Researcher: The target is an NFACT RNA-binding domain-containing protein: MKTTSVYIECIKTTIEYHIGGNAAENFDLIDNAEPNDIWFHVDGLPSAHIVASIPESMRLDKKQWLKIAKQGSVLCKQHSKYASQKNLPIVFTEIKNVEKTDVIGRVNITNQRTVYI

The starting nanobody, numbered sequentially, is: QVQLVESGGGLVQAGGSLRLSCAASGRTSGVSNMGWFRRAPGKEREFVATILRNGDITFYTDSVKGRFTISRDHAKNTVSLQMNSLRPEDTAVYYCAAILGYYSDDPDDLYGYWGQGTRVTVSA

A model of the two together, with the target as the first chain:
């Protein structure tokens, strides 16, 4: 499991992004996350799971939240086998909307948003 | 609840072309993304191509880019793989697969429905 810290100017703070390296780590990301953390995945293709840790005390407006999500989407693409692909769909949602299945590393999600990068 | 049936496999000489077809039937309203995988003798199953729900976005493994084209006929719930400039290394059983809205780092866990496979043999 790798952690990357990114300073996000519009909120003047550093956000930690956690990247799973295998099925077990992908579930560990979810288990260690808070409900308002943001989960990322490449849509329709196998990829690592990424979680952005949102400090509980941080109050974010919608614009600030979207900046964290767009940065996480860029990281998700960069850590995938599709980094050179144009218009790659990345889905993200809050951890509270991620449900583990009985197959390790496999999840269902709801309330996702998609960006194409 | 979804059945996938491949067709179009066969024997072809290197440099030749084949068009694989995959028909989806049953409760297809939940099927979003479809794709092709292949398993060569003695190798693990590998991703070949996928086409996303909107039909405009396609992805290919590097070894087939520029030679293979995936397309979808929404009216017939059919996905096709046009394979041009075939090489002996393309010899494999080709499987159609469909996603049920799962997310995973493992392609075998990502796709919920699989076809029976169609054999493609490319002779030197």
């Amino acid at each position: 499991m790798k952690t990357t810290s990114v300073y996000i100017e519009c909120i003047k703070t550093t956000i930690e992004y956690h990247i799973g390296g295998n099925a077990a780590e992908n579930f560990d990301l979810i288990d260690n996350a808070e409900p308002n953390d943001i989960w990322f995945h490449v849509d329709g293709l196998p990829s690592a799971h990424i979680v952005a840790s949102i400090p509980e005390s941080m109050r974010l407006d919608k614009k600030q939240w979207l900046k964290i999500a767009k940065q996480g989407s860029v990281l998700c693409k960069q850590h995938s086998k599709y980094a050179s692909q144009k218009n790659l769909p990345i889905v993200f949602t809050e951890i509270k909307n991620v449900e583990k299945t009985d197959v390790i590393g496999r999840v269902n999600i709801t309330n996702q948003r998609t960006v194409y990068i | 609840q979804v059945q996938l049936v491949e067709s179009g496999g066969g024997l072809v000489q290197a440099g030749g072309s084949l068009r694989l077809s995959c028909a989806a039937s049953g409760r297809t309203s939940g099927v979003s993304n479809m794709g092709w995988f292949r398993r060569a003798p003695g190798k693990e199953r590998e991703f070949v191509a996928t086409i996303l729900r909107n039909g405009d976005i396609t992805f290919y493994t590097d070894s087939v880019k520029g030679r293979f084209t995936i397309s979808r006929d929404h009216a017939k719930n059919t996905v096709s793989l046009q394979m041009n400039s075939l090489r002996p290394e393309d010899t494999a059983v080709y499987y159609c697969a469909a996603i049920l809205g799962y997310y995973s780092d493992d392609p075998d866990d990502l796709y919920g429905y699989w076809g029976q496979g169609t054999r493609v043999t490319v002779s030197a």

Modeller: Every structure and binding effect here is computed, not measured, and reflects how a structure prediction model judges the interface.

Researcher: What do Y102V and D105S do in the binder's CDR3? Y102 rests against target T101, R106 and N108, while D105 hydrogen-bonds to target N26 and the A23 backbone.

Modeller: They give a large predicted gain, and this variant becomes the incumbent. V102 keeps only the R106 contact, and S105 only the N26 bond. Elsewhere, binder N33 gains a hydrogen bond to the target's G44 backbone, and binder I57 meets target Q85. Smaller side chains may let the binder settle better, though neither substitution can be credited alone.

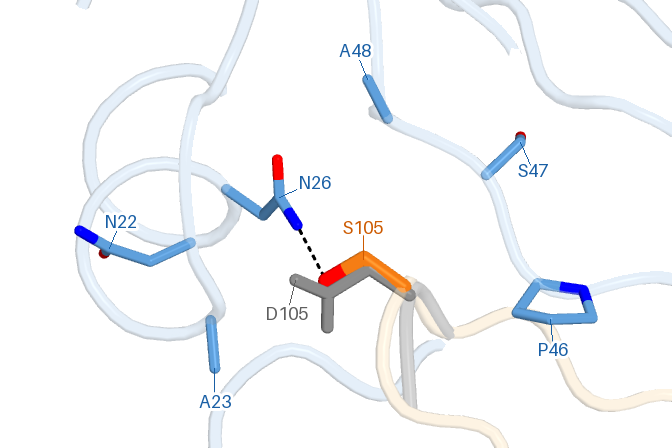
D105S near target A23 and N26, with the old side chain gray, the new one orange and target residues blue. The close-ups each come from a single predicted structure, whose polar contacts are dashed; the text follows the consensus of the predictions, so the two can differ.

Researcher: What about L52V, R53L and G55T in CDR2? L52 touches target L45 and P89, R53 forms a salt bridge with target D43, and G55 has no stable contact.

Modeller: Predicted affinity is far lower. V52 only grazes D43, and neither L53 nor T55 engages the target. Losing hydrophobic packing and a charge pair together may unseat the loop.

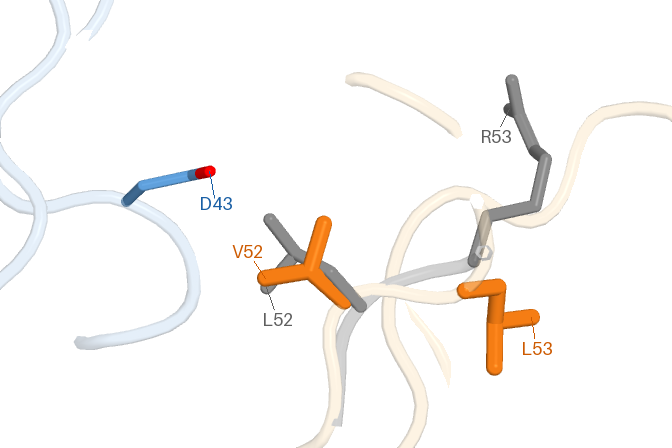
L52V and R53L near target D43, with the old binder superimposed on the new pose.

Researcher: Suppose R53 stays, and L52V and G55T come with P107I, whose CDR3 proline lies against target P46?

Modeller: The predicted effect is negative. V52 retains target L45 and P89, T55 reaches target P89 and Y116, and I107 still meets P46. These contacts don't explain the loss.

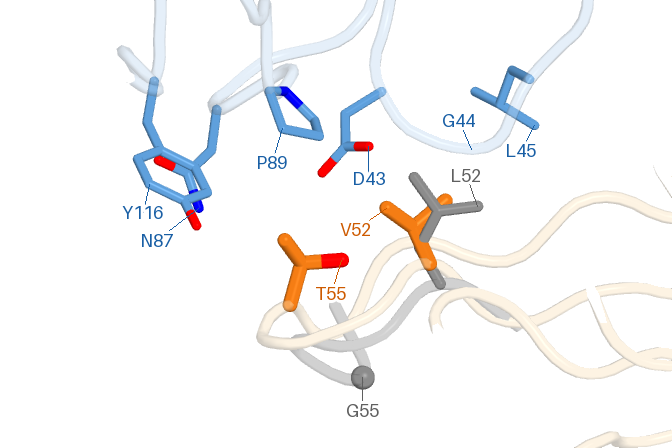
L52V and G55T beside target L45, P89 and Y116.

Researcher: And just G55T and P107I, replacing the contact-free glycine and the proline on target P46?

Modeller: That is also expected to be a weaker binder. T55 touches target Y116 and I107 keeps P46, but binder R53 loses its salt bridge to target D43, which might contribute. The loss evidently doesn't require L52V.

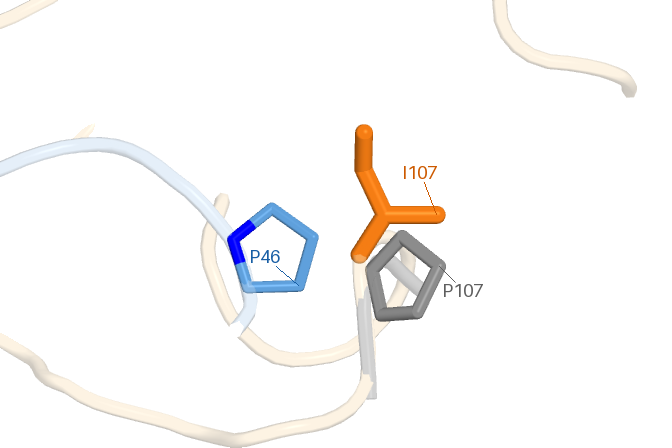
P107I beside target P46.

Researcher: How does G55T fare with V31I in CDR1 and G112N in CDR3? None of the old residues holds a steady target contact.

Modeller: Predicted affinity is higher, and all three substitutions enter the incumbent. T55 lies against target P89 and Y116, binder N112 brushes target R106, and I31 makes no lasting contact. Threonine offers packing surface that glycine lacks, but it also appears in losing variants, so the gain belongs to the combination. Binder R53 again loses its salt bridge, which therefore looks dispensable.

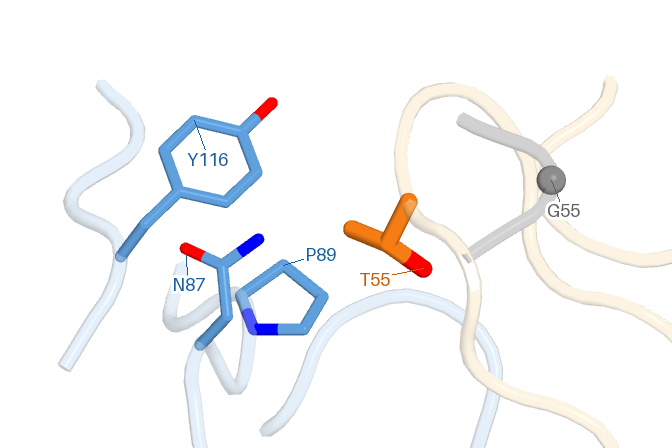
G55T near target P89 and Y116, with the old binder superimposed on the new pose.

Researcher: From that incumbent, what happens with L52V and I99N? L52 contacts target L45 and P89, and I99 in CDR3 covers target G44.

Modeller: There is a predicted loss. V52 gives up P89, and N99 scarcely reaches G44. Binder S32 gains a hydrogen bond to target D43, but the backbone bond between binder S104 and target S47 disappears. Thinner nonpolar cover over this target loop is a plausible cause.

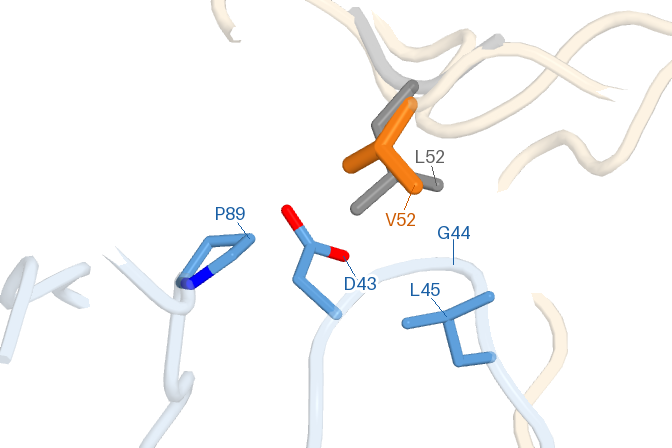
L52V near target G44, L45 and P89.

Researcher: Take L52V with P107I and D108N instead. L52 sits on target L45 and P89, P107 on target P46, and D108 in CDR3 has no regular partner.

Modeller: Predicted affinity is essentially unchanged, so the incumbent stays. V52 and I107 preserve those contacts, and binder N108 remains unengaged. Other nonpolar side chains seem adequate in this setting.

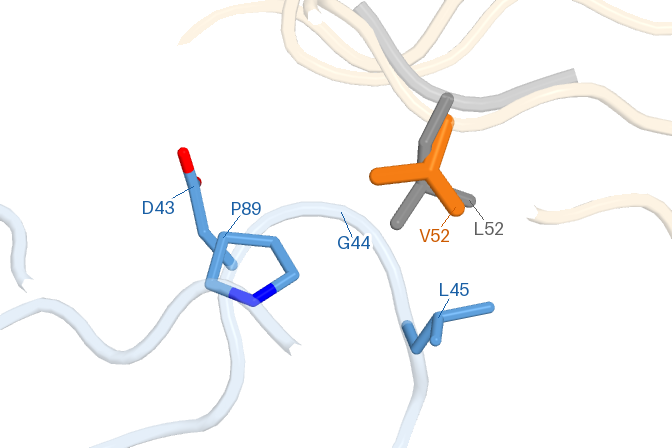
L52V with target D43, G44, L45 and P89.

Researcher: What if I99N and P107I are paired, changing the residues on target G44 and P46?

Modeller: The predicted effect is negative. I107 holds P46, but N99 hardly touches G44, and binder S104 again loses its backbone bond to target S47. Since the previous variant tolerates P107I, suspicion falls on the polar asparagine.

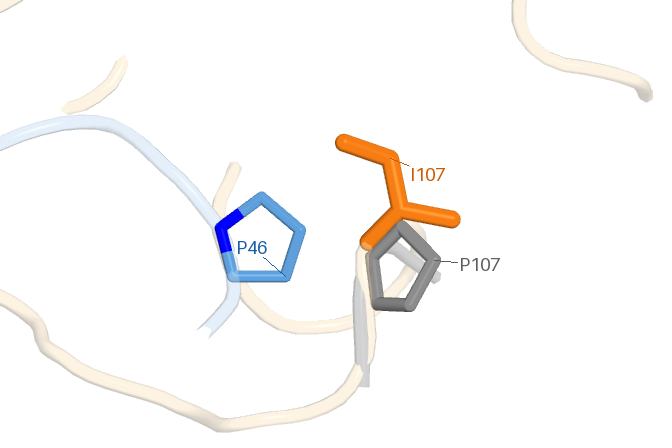
P107I next to target P46.

Researcher: How about R53W, S105D and P107I? R53 now has no stable contact, S105 hydrogen-bonds to target N26, and P107 meets target P46.

Modeller: Binding is expected to be about the same, and nothing is carried forward. W53 finds no partner, D105 bonds to the target's A23 backbone instead, and I107 keeps P46. Aspartate's return without an evident cost hints that Y102V matters more in the first gain, although the background differs.

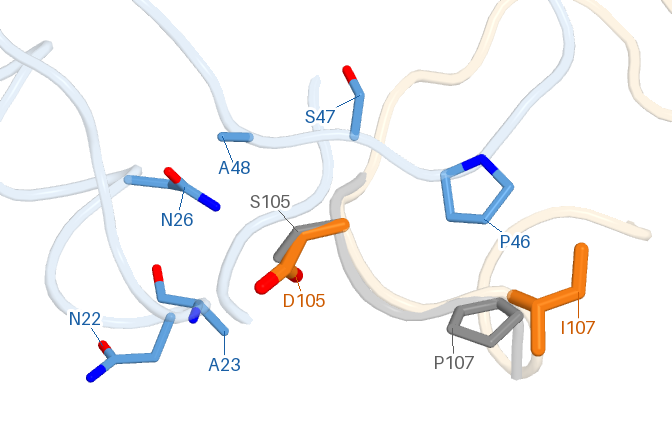
S105D and P107I near target A23, N26 and P46.

Researcher: Consider Y103I, S104D and L110G in CDR3. Y103 nestles among target W39, H41, D43, V91 and I109, hydrogen-bonds to D43 and pairs backbones with target V107. S104 bonds through its backbone to target H41 and S47 and touches R106. L110 covers target L45 and P46.

Modeller: The predicted loss is large, and the binder can no longer be placed reliably, so its new contacts are unknown. Removing the aromatic ring, adding charge at a closely held serine and deleting the leucine side chain could each contribute.

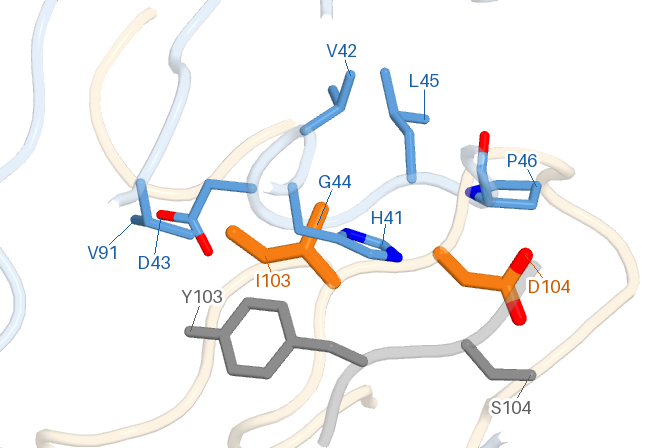
Y103I and S104D near target H41, D43 and V91, with the variant overlaid on the earlier design's pose.

Researcher: What comes of N54S with P107I? N54 in CDR2 just brushes target Y116, and P107 rests on target P46.

Modeller: The predicted effect is neutral, leaving the incumbent in place. S54 settles against Y116, I107 retains P46, and binder L52 adds target G44. Extra contact need not raise predicted affinity.

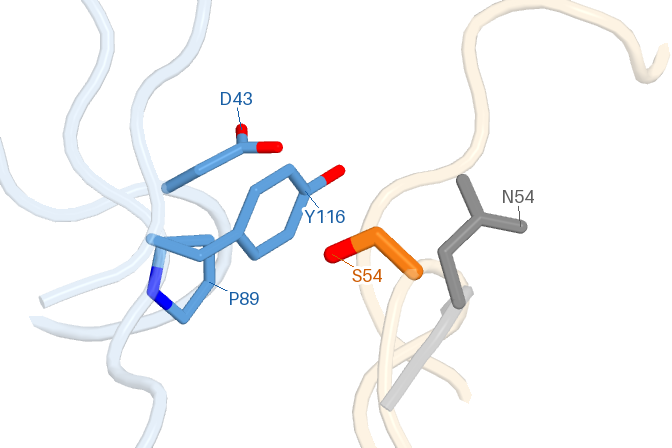
N54S near target P89 and Y116.

Researcher: And S32N and N33S in CDR1, with T55G? S32 skims target D43 and G44, N33 bonds to the G44 backbone, and T55 contacts target P89 and Y116.

Modeller: This variant is expected to be a weaker binder. N32 gains a hydrogen bond to D43, but S33 touches G44 without bonding, and G55 loses both partners. The new bond probably fails to offset what the shorter side chains surrender.

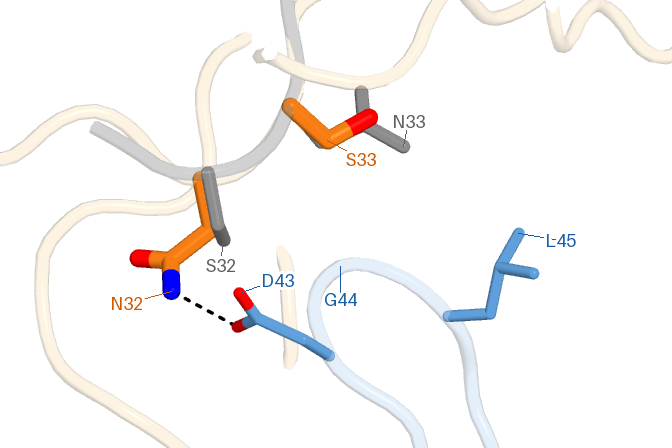
N33S and S32N beside target D43, G44 and L45.

Researcher: What about I99N with D108N? I99 lies on target G44, while D108 has no steady contact.

Modeller: Predicted affinity is lower. N99 only grazes G44, binder N108 stays free, and binder S104 loses its backbone bond to target S47. All three I99N variants lose that bond and fare worse, suggesting that isoleucine helps seat CDR3.

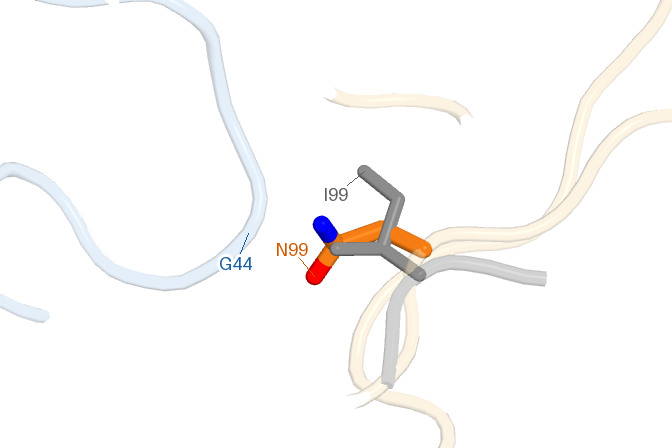
I99N beside target G44.

Researcher: How do S32E and Y103F fare? S32 lightly touches target D43 and G44, and Y103 hydrogen-bonds to D43 from its pocket.

Modeller: They bring a large predicted loss. F103 keeps target W39, H41, V91 and I109 and the V107 backbone bond, but has no hydroxyl for D43. E32 puts a negative charge near that same aspartate, and binder S104 loses its bond to target S47. Repulsion and the missing hydroxyl are both plausible causes, and this variant can't separate them.

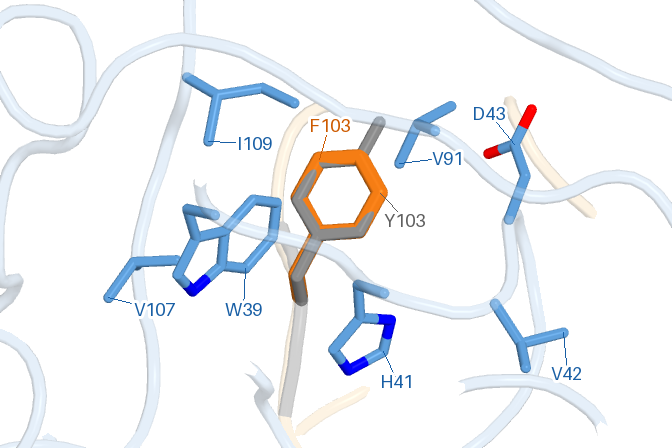
Y103F among target W39, H41, D43, V91 and I109.

Researcher: What of V102L, Y103T and S105D? V102 leans on target R106, Y103 fills the pocket by target W39 and H41, and S105 bonds to target N26.

Modeller: The predicted effect is strongly negative, with no trustworthy binding arrangement. S105D is tolerated in another variant, so Y103T is a likelier cause, as threonine is too short to replace tyrosine's ring. V102L may also contribute.

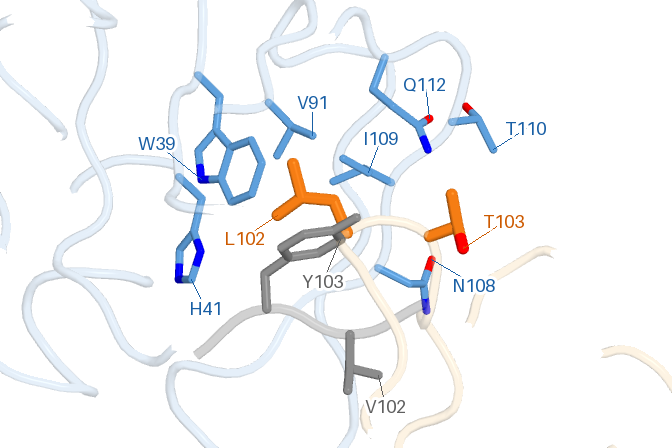
Y103T and V102L near target W39, H41, V91 and I109, with the variant overlaid on the earlier design's pose.

Researcher: And N33R, N54S and S104R? N33 bonds to target G44, N54 grazes target Y116, and S104 has backbone bonds to target H41 and S47 while touching R106.

Modeller: A much weaker binder is expected, and its placement is too uncertain to read contacts. N54S appears in a neutral variant, which points toward the arginines. Their bulk may disrupt close backbone contacts, and binder R104 could repel target R106.

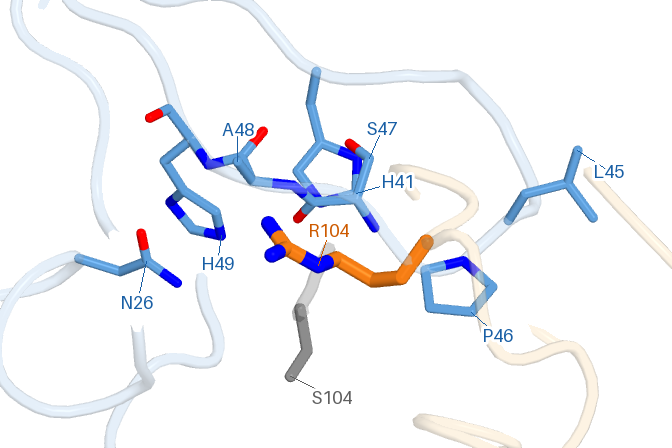
S104R near target H41, P46 and S47, with the variant overlaid on the earlier design's pose.

Researcher: What do D106A and L110W do in CDR3? D106 has a glancing contact with target P46, and L110 lies across target L45 and P46.

Modeller: Predicted affinity is much lower. A106 still skims P46, and W110 spreads over target G44, L45 and P46. However, binder I99, P107 and D109 lose their packing against target G44, P46 and V103, respectively. Tryptophan probably crowds out its neighbours, though D106A may share the blame.

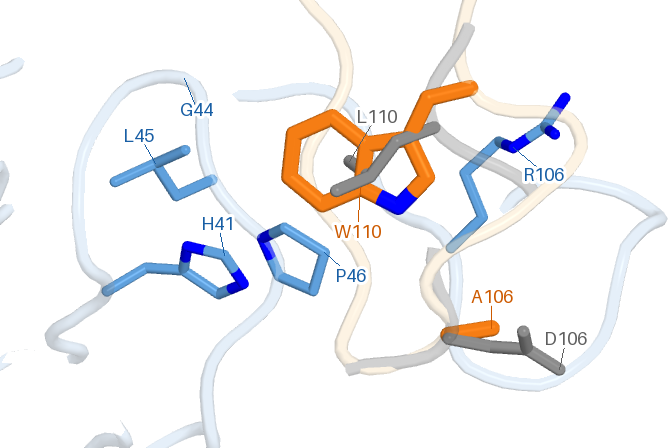
L110W and D106A near target G44, L45 and P46.

Researcher: Which design is best overall?

Modeller: The incumbent carrying V31I, G55T, Y102V, D105S and G112N shows a large predicted gain over the start and has a confidently modelled interface: QVQLVESGGGLVQAGGSLRLSCAASGRTSGISNMGWFRRAPGKEREFVATILRNTDITFYTDSVKGRFTISRDHAKNTVSLQMNSLRPEDTAVYYCAAILGVYSSDPDDLYNYWGQGTRVTVSA

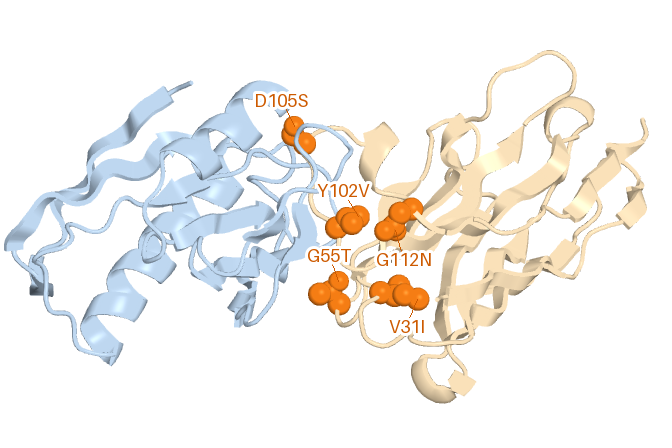
The final complex, with the target pale blue, the binder pale orange and side chains that differ from the start as orange spheres.

Researcher: What does this target want from a binder?

Modeller: The predictions favor tyrosine at binder position 103, with its ring among target W39, H41, V91 and I109 and its hydroxyl on D43. Around it they favor compact residues: valine at 102, serine at 104 with its backbone bonded to target H41 and S47, and a small hydrogen-bonding side chain at 105.

The target loop from G44 to P46 suits nonpolar cover from binder L52, F59, I99, P107 and L110, plus a hydrogen bond from binder N33. Binder T55 extends the packing to target P89 and Y116, while binder positions 53, 54, 107 and 108 tolerate some change.

The predictions argue against replacing binder Y103, or placing asparagine at 99, glutamate at 32, arginine at 33, a charge at 104, or glycine or tryptophan at 110. Each of these warnings is inferred from substitutions made in combination.